The target was a Harrisonburgvirus protein containing a Rho termination factor-like N-terminal domain, and the sequence used may cover only one domain of it.

Target sequence: MSRSIFLVLTSAIAIDGGICRANSLVEVSEREAENLLARGKARLATAEDGAPVAESDDEDTTDLSKLNKAQLLDLAEKLSIEGAAGMNKAELVEAIEAKHSEAK

Starting binder, a 64-residue miniprotein: SNFYERPMERIIKIIIRIALKNIKFSKEDERKLKEILRILEKGEPADPESLMGLLIEIIKKALN

Predicted complex (target, then binder):
Amino acid sequence: MSRSIFLVLTSAIAIDGGICRANSLVEVSEREAENLLARGKARLATAEDGAPVAESDDEDTTDLSKLNKAQLLDLAEKLSIEGAAGMNKAELVEAIEAKHSEAK
Amino acid sequence: SNFYERPMERIIKIIIRIALKNIKFSKEDERKLKEILRILEKGEPADPESLMGLLIEIIKKALN
């Protein structure tokens, strides 16, 4: 099972022997998405375009210890953790994990 | 759009019109060619490189 990226096409494109029109929402492989984005033939889809909003599809839900401090600070701010700017990496990971276990 | 895309679109339209007149296609492939032609005739944004590739594959299949 390959990973999928949702795009909105900006041009009509042949995909898998078929034609996909401009302004279509399409799901393509990561490699194909990279190619289309680089050539300017598509843009990343948003929830307003009908792409799934996937909190759990996010790669930042994996191992928090792999994230650097700046990434942890960004996540802490989104979780409304006060005093995050004064925390070291270990404190940030611990606070983020505590916030996750509190959320339902 | 890139400077060469409009001339390529024109070439694609010409090839499709000639192909539809002179080659017998399956119903599905004929529909695809007509759809490409309609897209280009209406001036909708298109990627002529990918559409040319599909056109070539359809013609190769029909001539095989």
């Amino acid at each position: 099972m390959s990973r999928s990226i949702f795009l909105v096409l900006t041009s009509a494109i042949a995909i898998d022997g078929g034609i996909c029109r401009a302004n279509s929402l399409v799901e393509v492989s990561e490699r194909e998405a990279e190619n289309l984005l680089a050539r300017g033939k598509a843009r990343l889809a948003t929830a307003e375009d009908g792409a799934p909003v996937a909190e759990s599809d996010d790669e930042d839900t994996t191992d928090l210890s792999k994230l650097n401090k700046a990434q942890l600070l960004d996540l802490a701010e989104k979780l409304s953790i006060e005093g995050a700017a004064g925390m070291n990496k270990a404190e940030l990971v611990e606070a983020i994990e505590a916030k996750h276990s509190e959320a339902k | 759009s890139n400077f060469y895309e409009r001339p390529m679109e024109r070439i694609i339209k010409i090839i499709i019109r000639i192909a539809l007149k002179n080659i017998k296609f399956s119903k599905e492939d004929e529909r695809k060619l007509k759809e490409i032609l309609r897209i280009l005739e209406k001036g909708e944004p298109a990627d002529p490189e990918s559409l040319m590739g599909l056109l070539i594959e359809i013609i190769k299949k029909a001539l095989n």

The site centred on the target's strand residues I13, A14, G18 and I19, with T10, S11, A12 and G17 in adjoining loops. This largely nonpolar patch also offered backbone groups for hydrogen bonding. Around it lay the target's R21 and K41, in loops, and the helical L36 and R39. The binder faced it mainly with helix 2, helix 3 and the loop between them. All structures and binding effects described here were computed, and would need experiments to confirm them.

Each step mutated the best design so far, called the baseline. Step 1 made A46W in the binder's loop, where alanine had only grazed the target's S11, A12 and K41. With A46W in place, the target was predicted to be engaged about as well as by the starting design. Tryptophan made the same marginal contacts, suggesting that its bulk found nothing to fill. Binder E44 gained contact with target A22, while binder E5 lost its salt bridge to target K41. Alanine was kept.

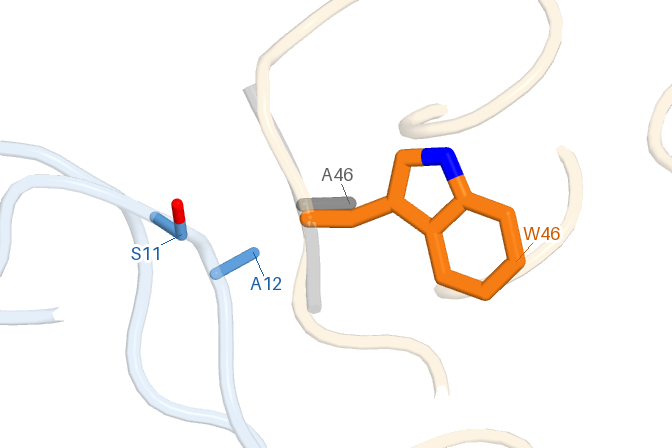
A46W beside target S11 and A12, with the old side chain in gray, the new one in orange and target residues in blue. Here and below, any dashes link polar atoms that lie close in one sampled model; the text counts only contacts that most of the models share.

Step 2 paired K42N in helix 2 with L51F in helix 3. The lysine had no lasting target contact, and the leucine only brushed the target's A12, I13 and A14. Modeling suggested that the binder gained affinity, and both mutations entered the baseline. N42 remained out of contact, but F51 rested against all of those residues and reached target I19. The larger ring probably covered the nonpolar patch more fully, although this step could not separate the two mutations.

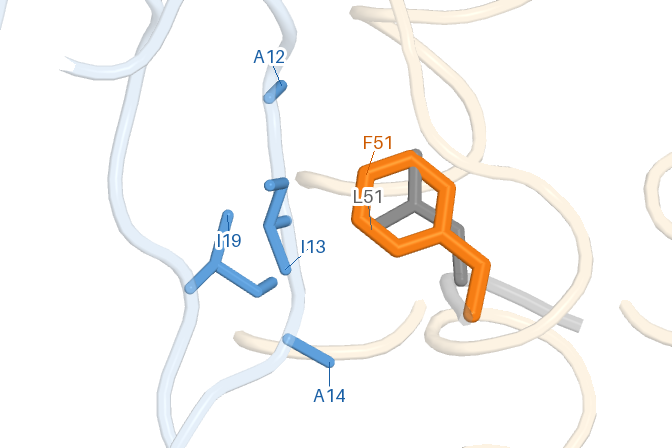
L51F with target A12, I13, A14 and I19.

Step 3 made S50T in helix 3, where serine lay against target A14 and hydrogen-bonded to its backbone. Predicted affinity improved over the baseline, and T50 was carried forward. Threonine made the same contacts, so these alone did not explain the gain. Its extra methyl group may have tightened the fit or held the hydroxyl in a favorable orientation.

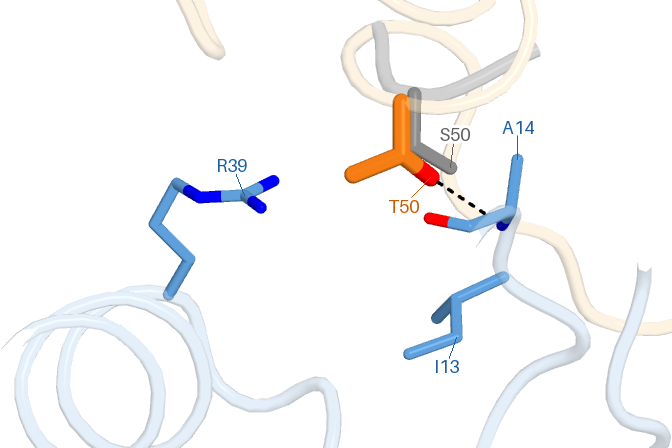
S50T near target I13, A14 and R39.

Step 4, P7I, replaced a helix 1 proline that had no persistent contact with the target. The modelled interaction was essentially unaffected. Isoleucine found no partner either, as expected of a position outside the interface, and proline stayed.

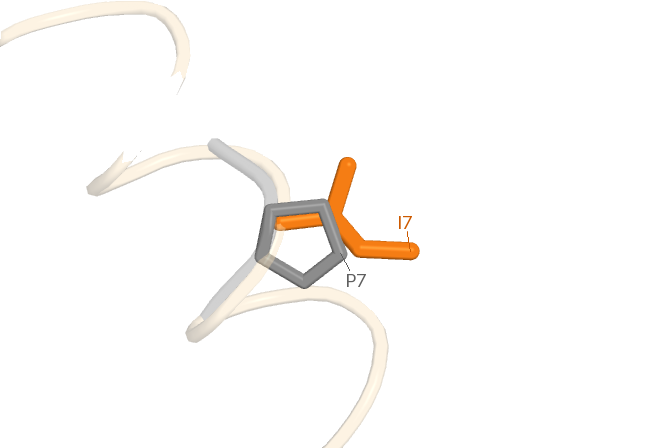
P7I, with no target residue near enough to draw.

Step 5 made Y4M, also in helix 1, at a tyrosine without a regular partner on the target. The mutation kept predicted affinity near the baseline. Methionine likewise made no lasting contact, so exchanging a ring for a flexible chain apparently mattered little here. It was not adopted.

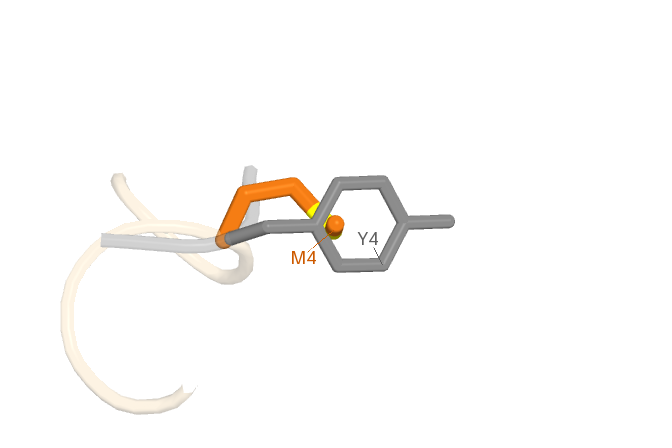
Y4M, with no target residue within drawing range.

Step 6 made E49V in helix 3, where glutamate had rested against target R39 and formed a salt bridge with it. With valine in place, the target was predicted to be engaged better, and V49 joined the baseline. It kept the packing against R39 without the charge pairing. An exposed salt bridge can be worth little because water competes for both charges, and valine may have suited the arginine's hydrocarbon stem. A close approach between the like charges of binder R38 and target R21 also disappeared, which may have helped.

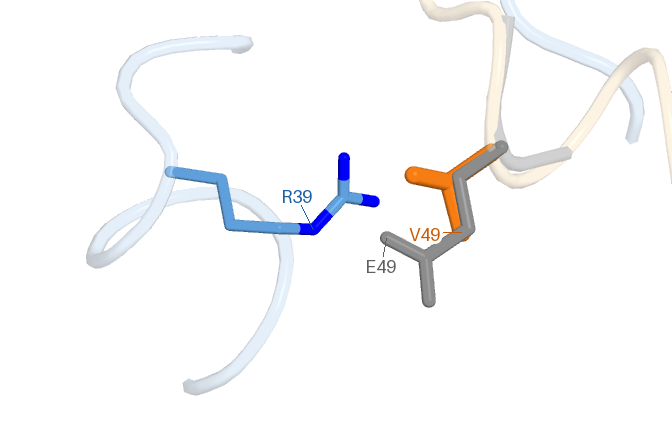
E49V next to target R39.

Step 7, I36V, shortened a helix 2 side chain that leaned on target I19. In the model, the binder roughly retained its affinity. Valine still reached I19, so the extra carbon of isoleucine appeared dispensable. With nothing gained, the baseline kept I36.

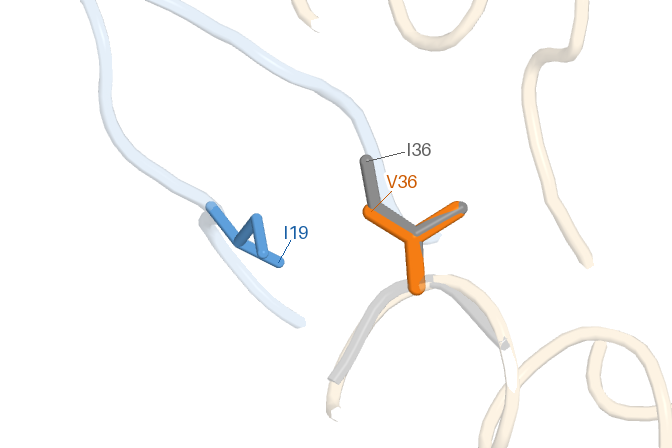
I36V next to target I19.

Step 8 made T50V, at the threonine that touched target A14 and hydrogen-bonded to its backbone. Predicted affinity fell far below the baseline, and the mutation was rejected. The variant could not be placed reliably on the target. Valine has nearly the shape of threonine but lacks the hydroxyl it shares with serine, which pointed to the hydrogen bond as the key feature of this position.

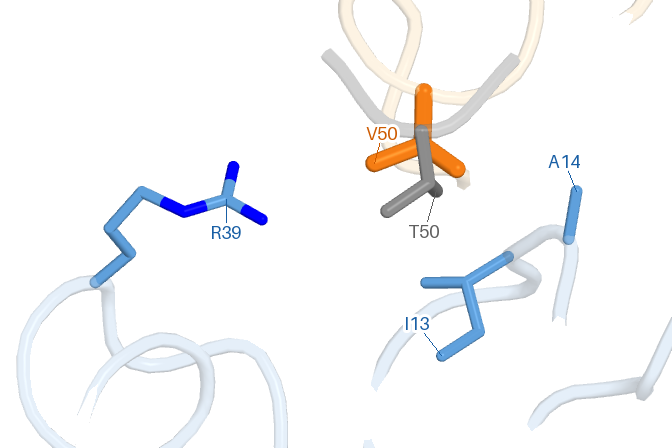
T50V with target I13, A14 and R39.

Step 9 made F51V, replacing the ring that covered the target's A12, I13, A14 and I19. The modelled interaction suffered greatly, and F51 stayed. Valine only skimmed A12, A14 and I19. Binder L54 shifted from target I19 to G18, and binder E35 lost a salt bridge to target R21. Together with the light contact made by the original leucine, this suggested that the position needed a large hydrophobic side chain to reach the strands.

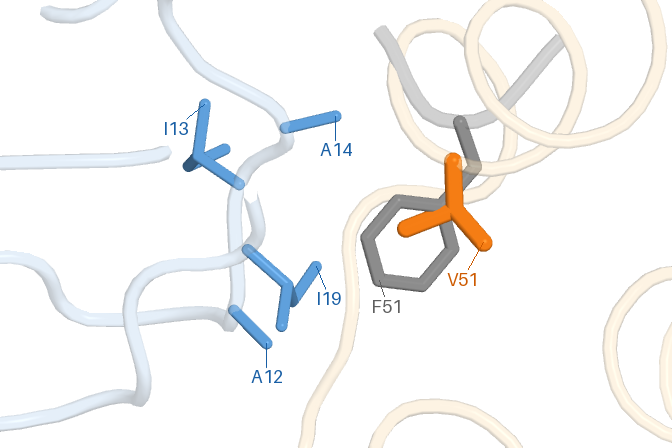
F51V facing target A12, I13, A14 and I19.

Step 10 combined P45Y and D47Q in the binder's loop. Both original residues made backbone-to-backbone hydrogen bonds with target A12. The proline also touched target S11, while the aspartate lay against target I13 and K41 and paired with R39. Together the mutations sharply lowered predicted affinity and were discarded. No dependable bound arrangement emerged. They may have disrupted the loop's backbone pairing, but neither could be blamed individually.

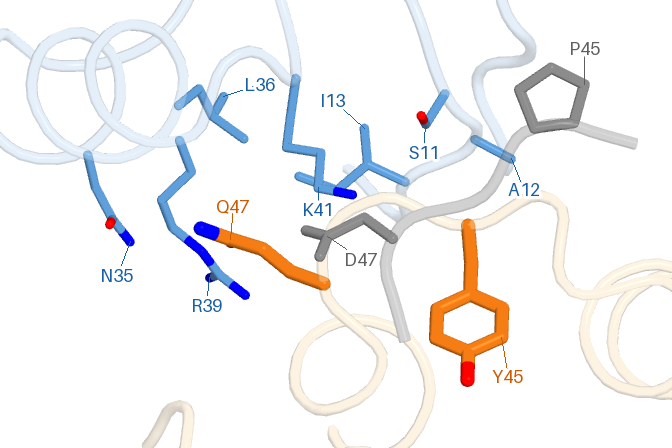
P45Y and D47Q among target S11, A12, I13, L36, R39 and K41.

Step 11 made L54D in helix 3, where leucine sat against the target's A14, G17 and I19. With L54D in place, the target was predicted to be engaged far less well, so leucine remained. Of those partners aspartate kept only A14, and binder V49 lost contact with target R39. The likely cost was lost hydrophobic packing, compounded by a charge placed on a nonpolar surface.

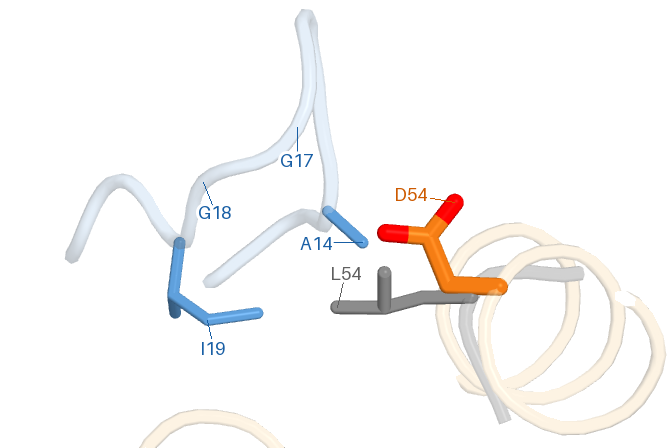
L54D with target A14, G17, G18 and I19.

Step 12 made E35F in helix 2, where glutamate touched target I19 and formed a salt bridge with R21. Modeling suggested that the binder kept about the same affinity. Phenylalanine lay against both residues, and binder K32 gained contact with I19. However, binder I39 lost its contact with target R21, A46 its backbone hydrogen bond to target K41, and V49 its packing against target R39. Gains and losses may have cancelled, and E35 was kept.

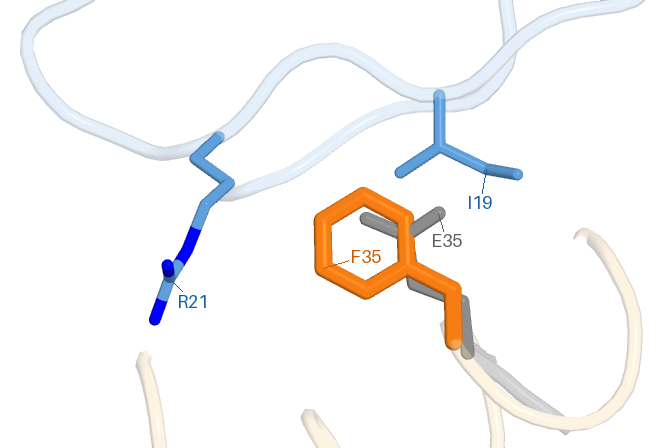
E35F beside target I19 and R21.

Step 13 combined E5M in helix 1 with E44Q in the loop. These glutamates had formed salt bridges with target K41 and R21, respectively. Computed affinity was greatly diminished, and neither mutation was kept. M5 had no lasting target contact, and Q44 only grazed R21. Charge pairing around the patch therefore seemed important, though the loss could have come from either position or both.

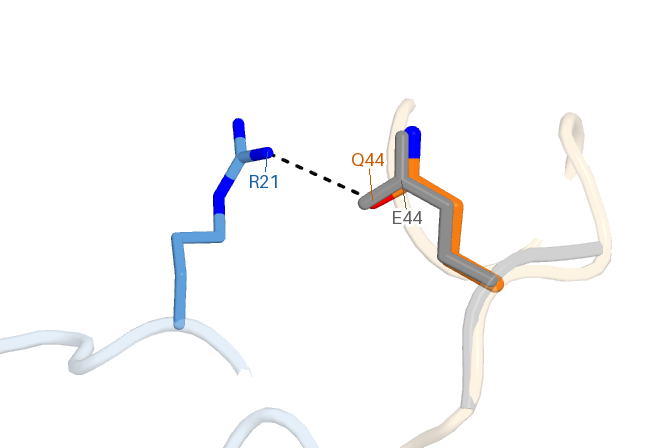
E44Q next to target R21.

Step 14 paired I39A with A46M. The binder's I39, in helix 2, had contacted target A12 and R21, and A46 had a backbone hydrogen bond to target K41. The predicted interaction suffered, and the pair was dropped. A39 no longer held any target contact, while M46 lacked the hydrogen bond and merely brushed target S11, A12 and K41. Binder D47 also lost contact with target I13. A gap under helix 2 or a shifted loop could each have been responsible.

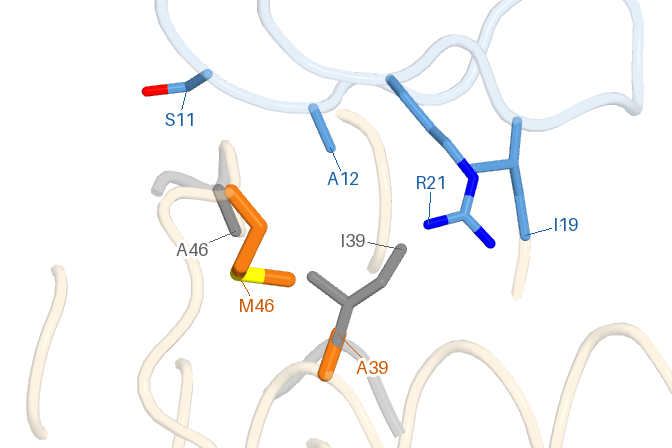
I39A and A46M with target S11, A12, I19 and R21.

Step 15 made L54W, enlarging the side chain that met the target's A14, G17 and I19. The mutation lowered predicted affinity by a wide margin and was rejected. Tryptophan kept those contacts and added target G18, so lost packing did not explain the result. Its bulk may have forced a less favorable seating, consistent with binder R38 coming close to the positively charged target R21.

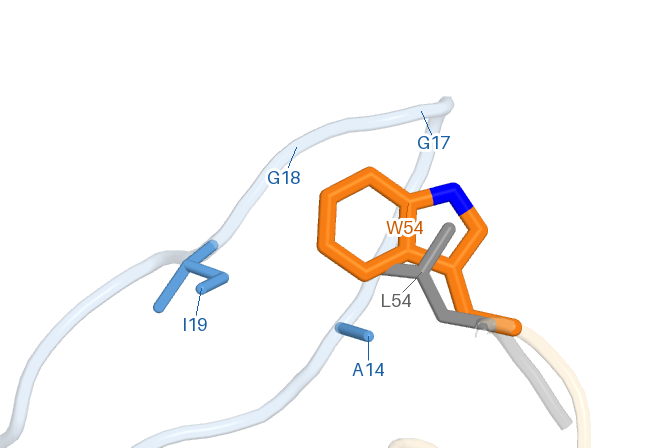
L54W facing target A14, G17, G18 and I19.

Step 16 made D47E, lengthening the loop aspartate that bonded through its backbone to target A12, touched I13 and K41, and paired with R39. With glutamate in place, predicted engagement was far poorer, and D47 stayed. E47 preserved those contacts and even added a salt bridge to K41, but binder A46 and V49 lost their respective contacts with target K41 and R39. E35F had tolerated the same losses, so they were an incomplete explanation. The longer chain may have strained the loop.

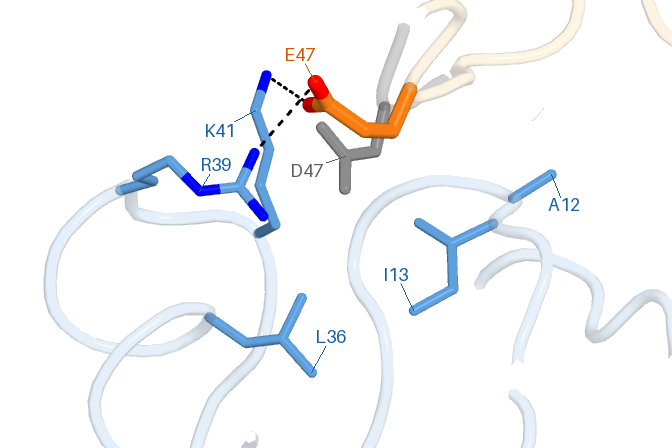
D47E among target A12, I13, L36, R39 and K41.

Step 17 combined D47E with E35L, changing that same aspartate along with the glutamate that contacted target I19 and R21. In the model the binder lost a great deal of affinity, and the baseline stood. L35 lay against I19 and R21 without a salt bridge. E47 kept the aspartate's contacts, while those of binder A46 and V49 were again lost. D47E alone had been similarly costly, so it was the probable cause, and leucine did not rescue it.

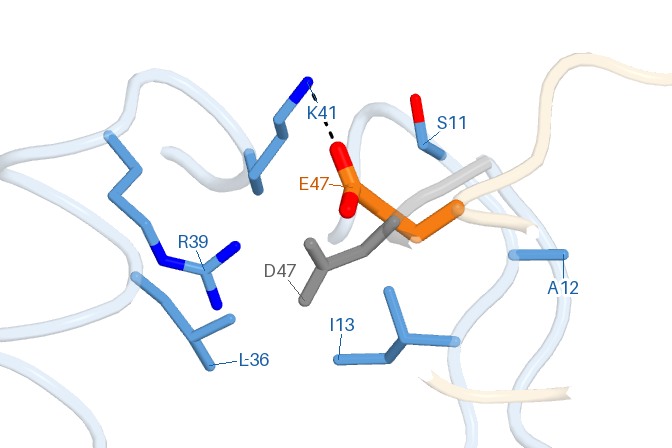
D47E with target S11, A12, I13, L36, R39 and K41.

Step 18 made D47F, putting an uncharged ring where aspartate had paired with target R39 and contacted A12, I13 and K41. Predicted affinity diminished, though less than with glutamate, and the mutation was not kept. F47 preserved the backbone bond to A12 and nestled against target I13, L36, R39 and K41. The salt bridge was gone, as were the same A46 and V49 contacts. Broader packing may have partly repaid the cost of a larger residue.

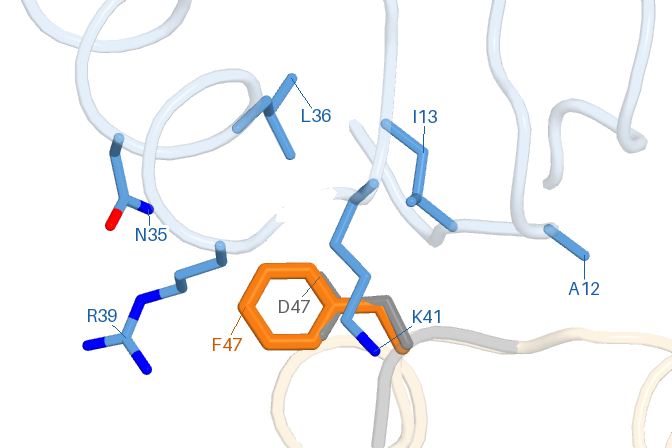
D47F among target A12, I13, N35, L36, R39 and K41.

Step 19 made P45A, at the loop proline that touched target S11 and paired with the backbone of A12. The modelled interaction was largely unaffected, and proline was retained. Alanine made the same contacts, suggesting that the backbone mattered more here than the proline ring.

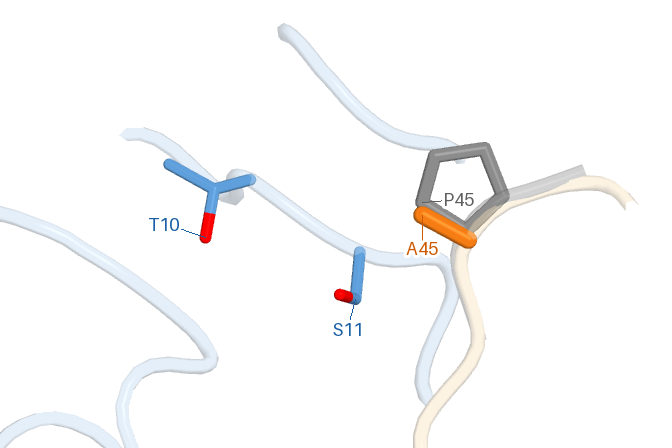
P45A beside target T10 and S11.

The best design overall was the baseline reached at step 6, carrying K42N, E49V, S50T and L51F. It was predicted to bind far better than the starting design, and its interface was modelled with confidence.

Final binder sequence: SNFYERPMERIIKIIIRIALKNIKFSKEDERKLKEILRILENGEPADPVTFMGLLIEIIKKALN

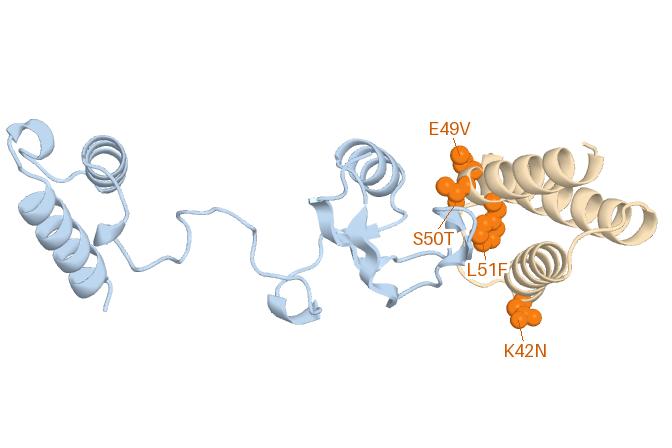
The final complex, with the target in pale blue, the binder in pale orange and the side chains changed from the start as orange spheres.

The predictions favored a binder that covered the target's strands with well-fitted hydrophobic side chains and hydrogen-bonded to its backbone. In helix 3, that meant a large nonpolar residue such as phenylalanine at 51, leucine at 54, valine at 49 and a hydroxyl at 50, preferably from threonine, directed at target A14. In the loop, it meant backbone pairing from positions 45 and 47 to target A12, with proline or alanine at 45 and a short aspartate at 47 facing target R39. Binder E5, E44 and I39 also looked worth preserving, although each was changed only as part of a pair.

Binder positions 4 and 7 tolerated the substitutions tried, as did 35 with phenylalanine, 36 with valine and 46 with tryptophan. The predictions argued against removing the hydroxyl at 50, shrinking 51, placing an acid or a very bulky ring at 54, enlarging 47, or neutralizing 5 and 44 together.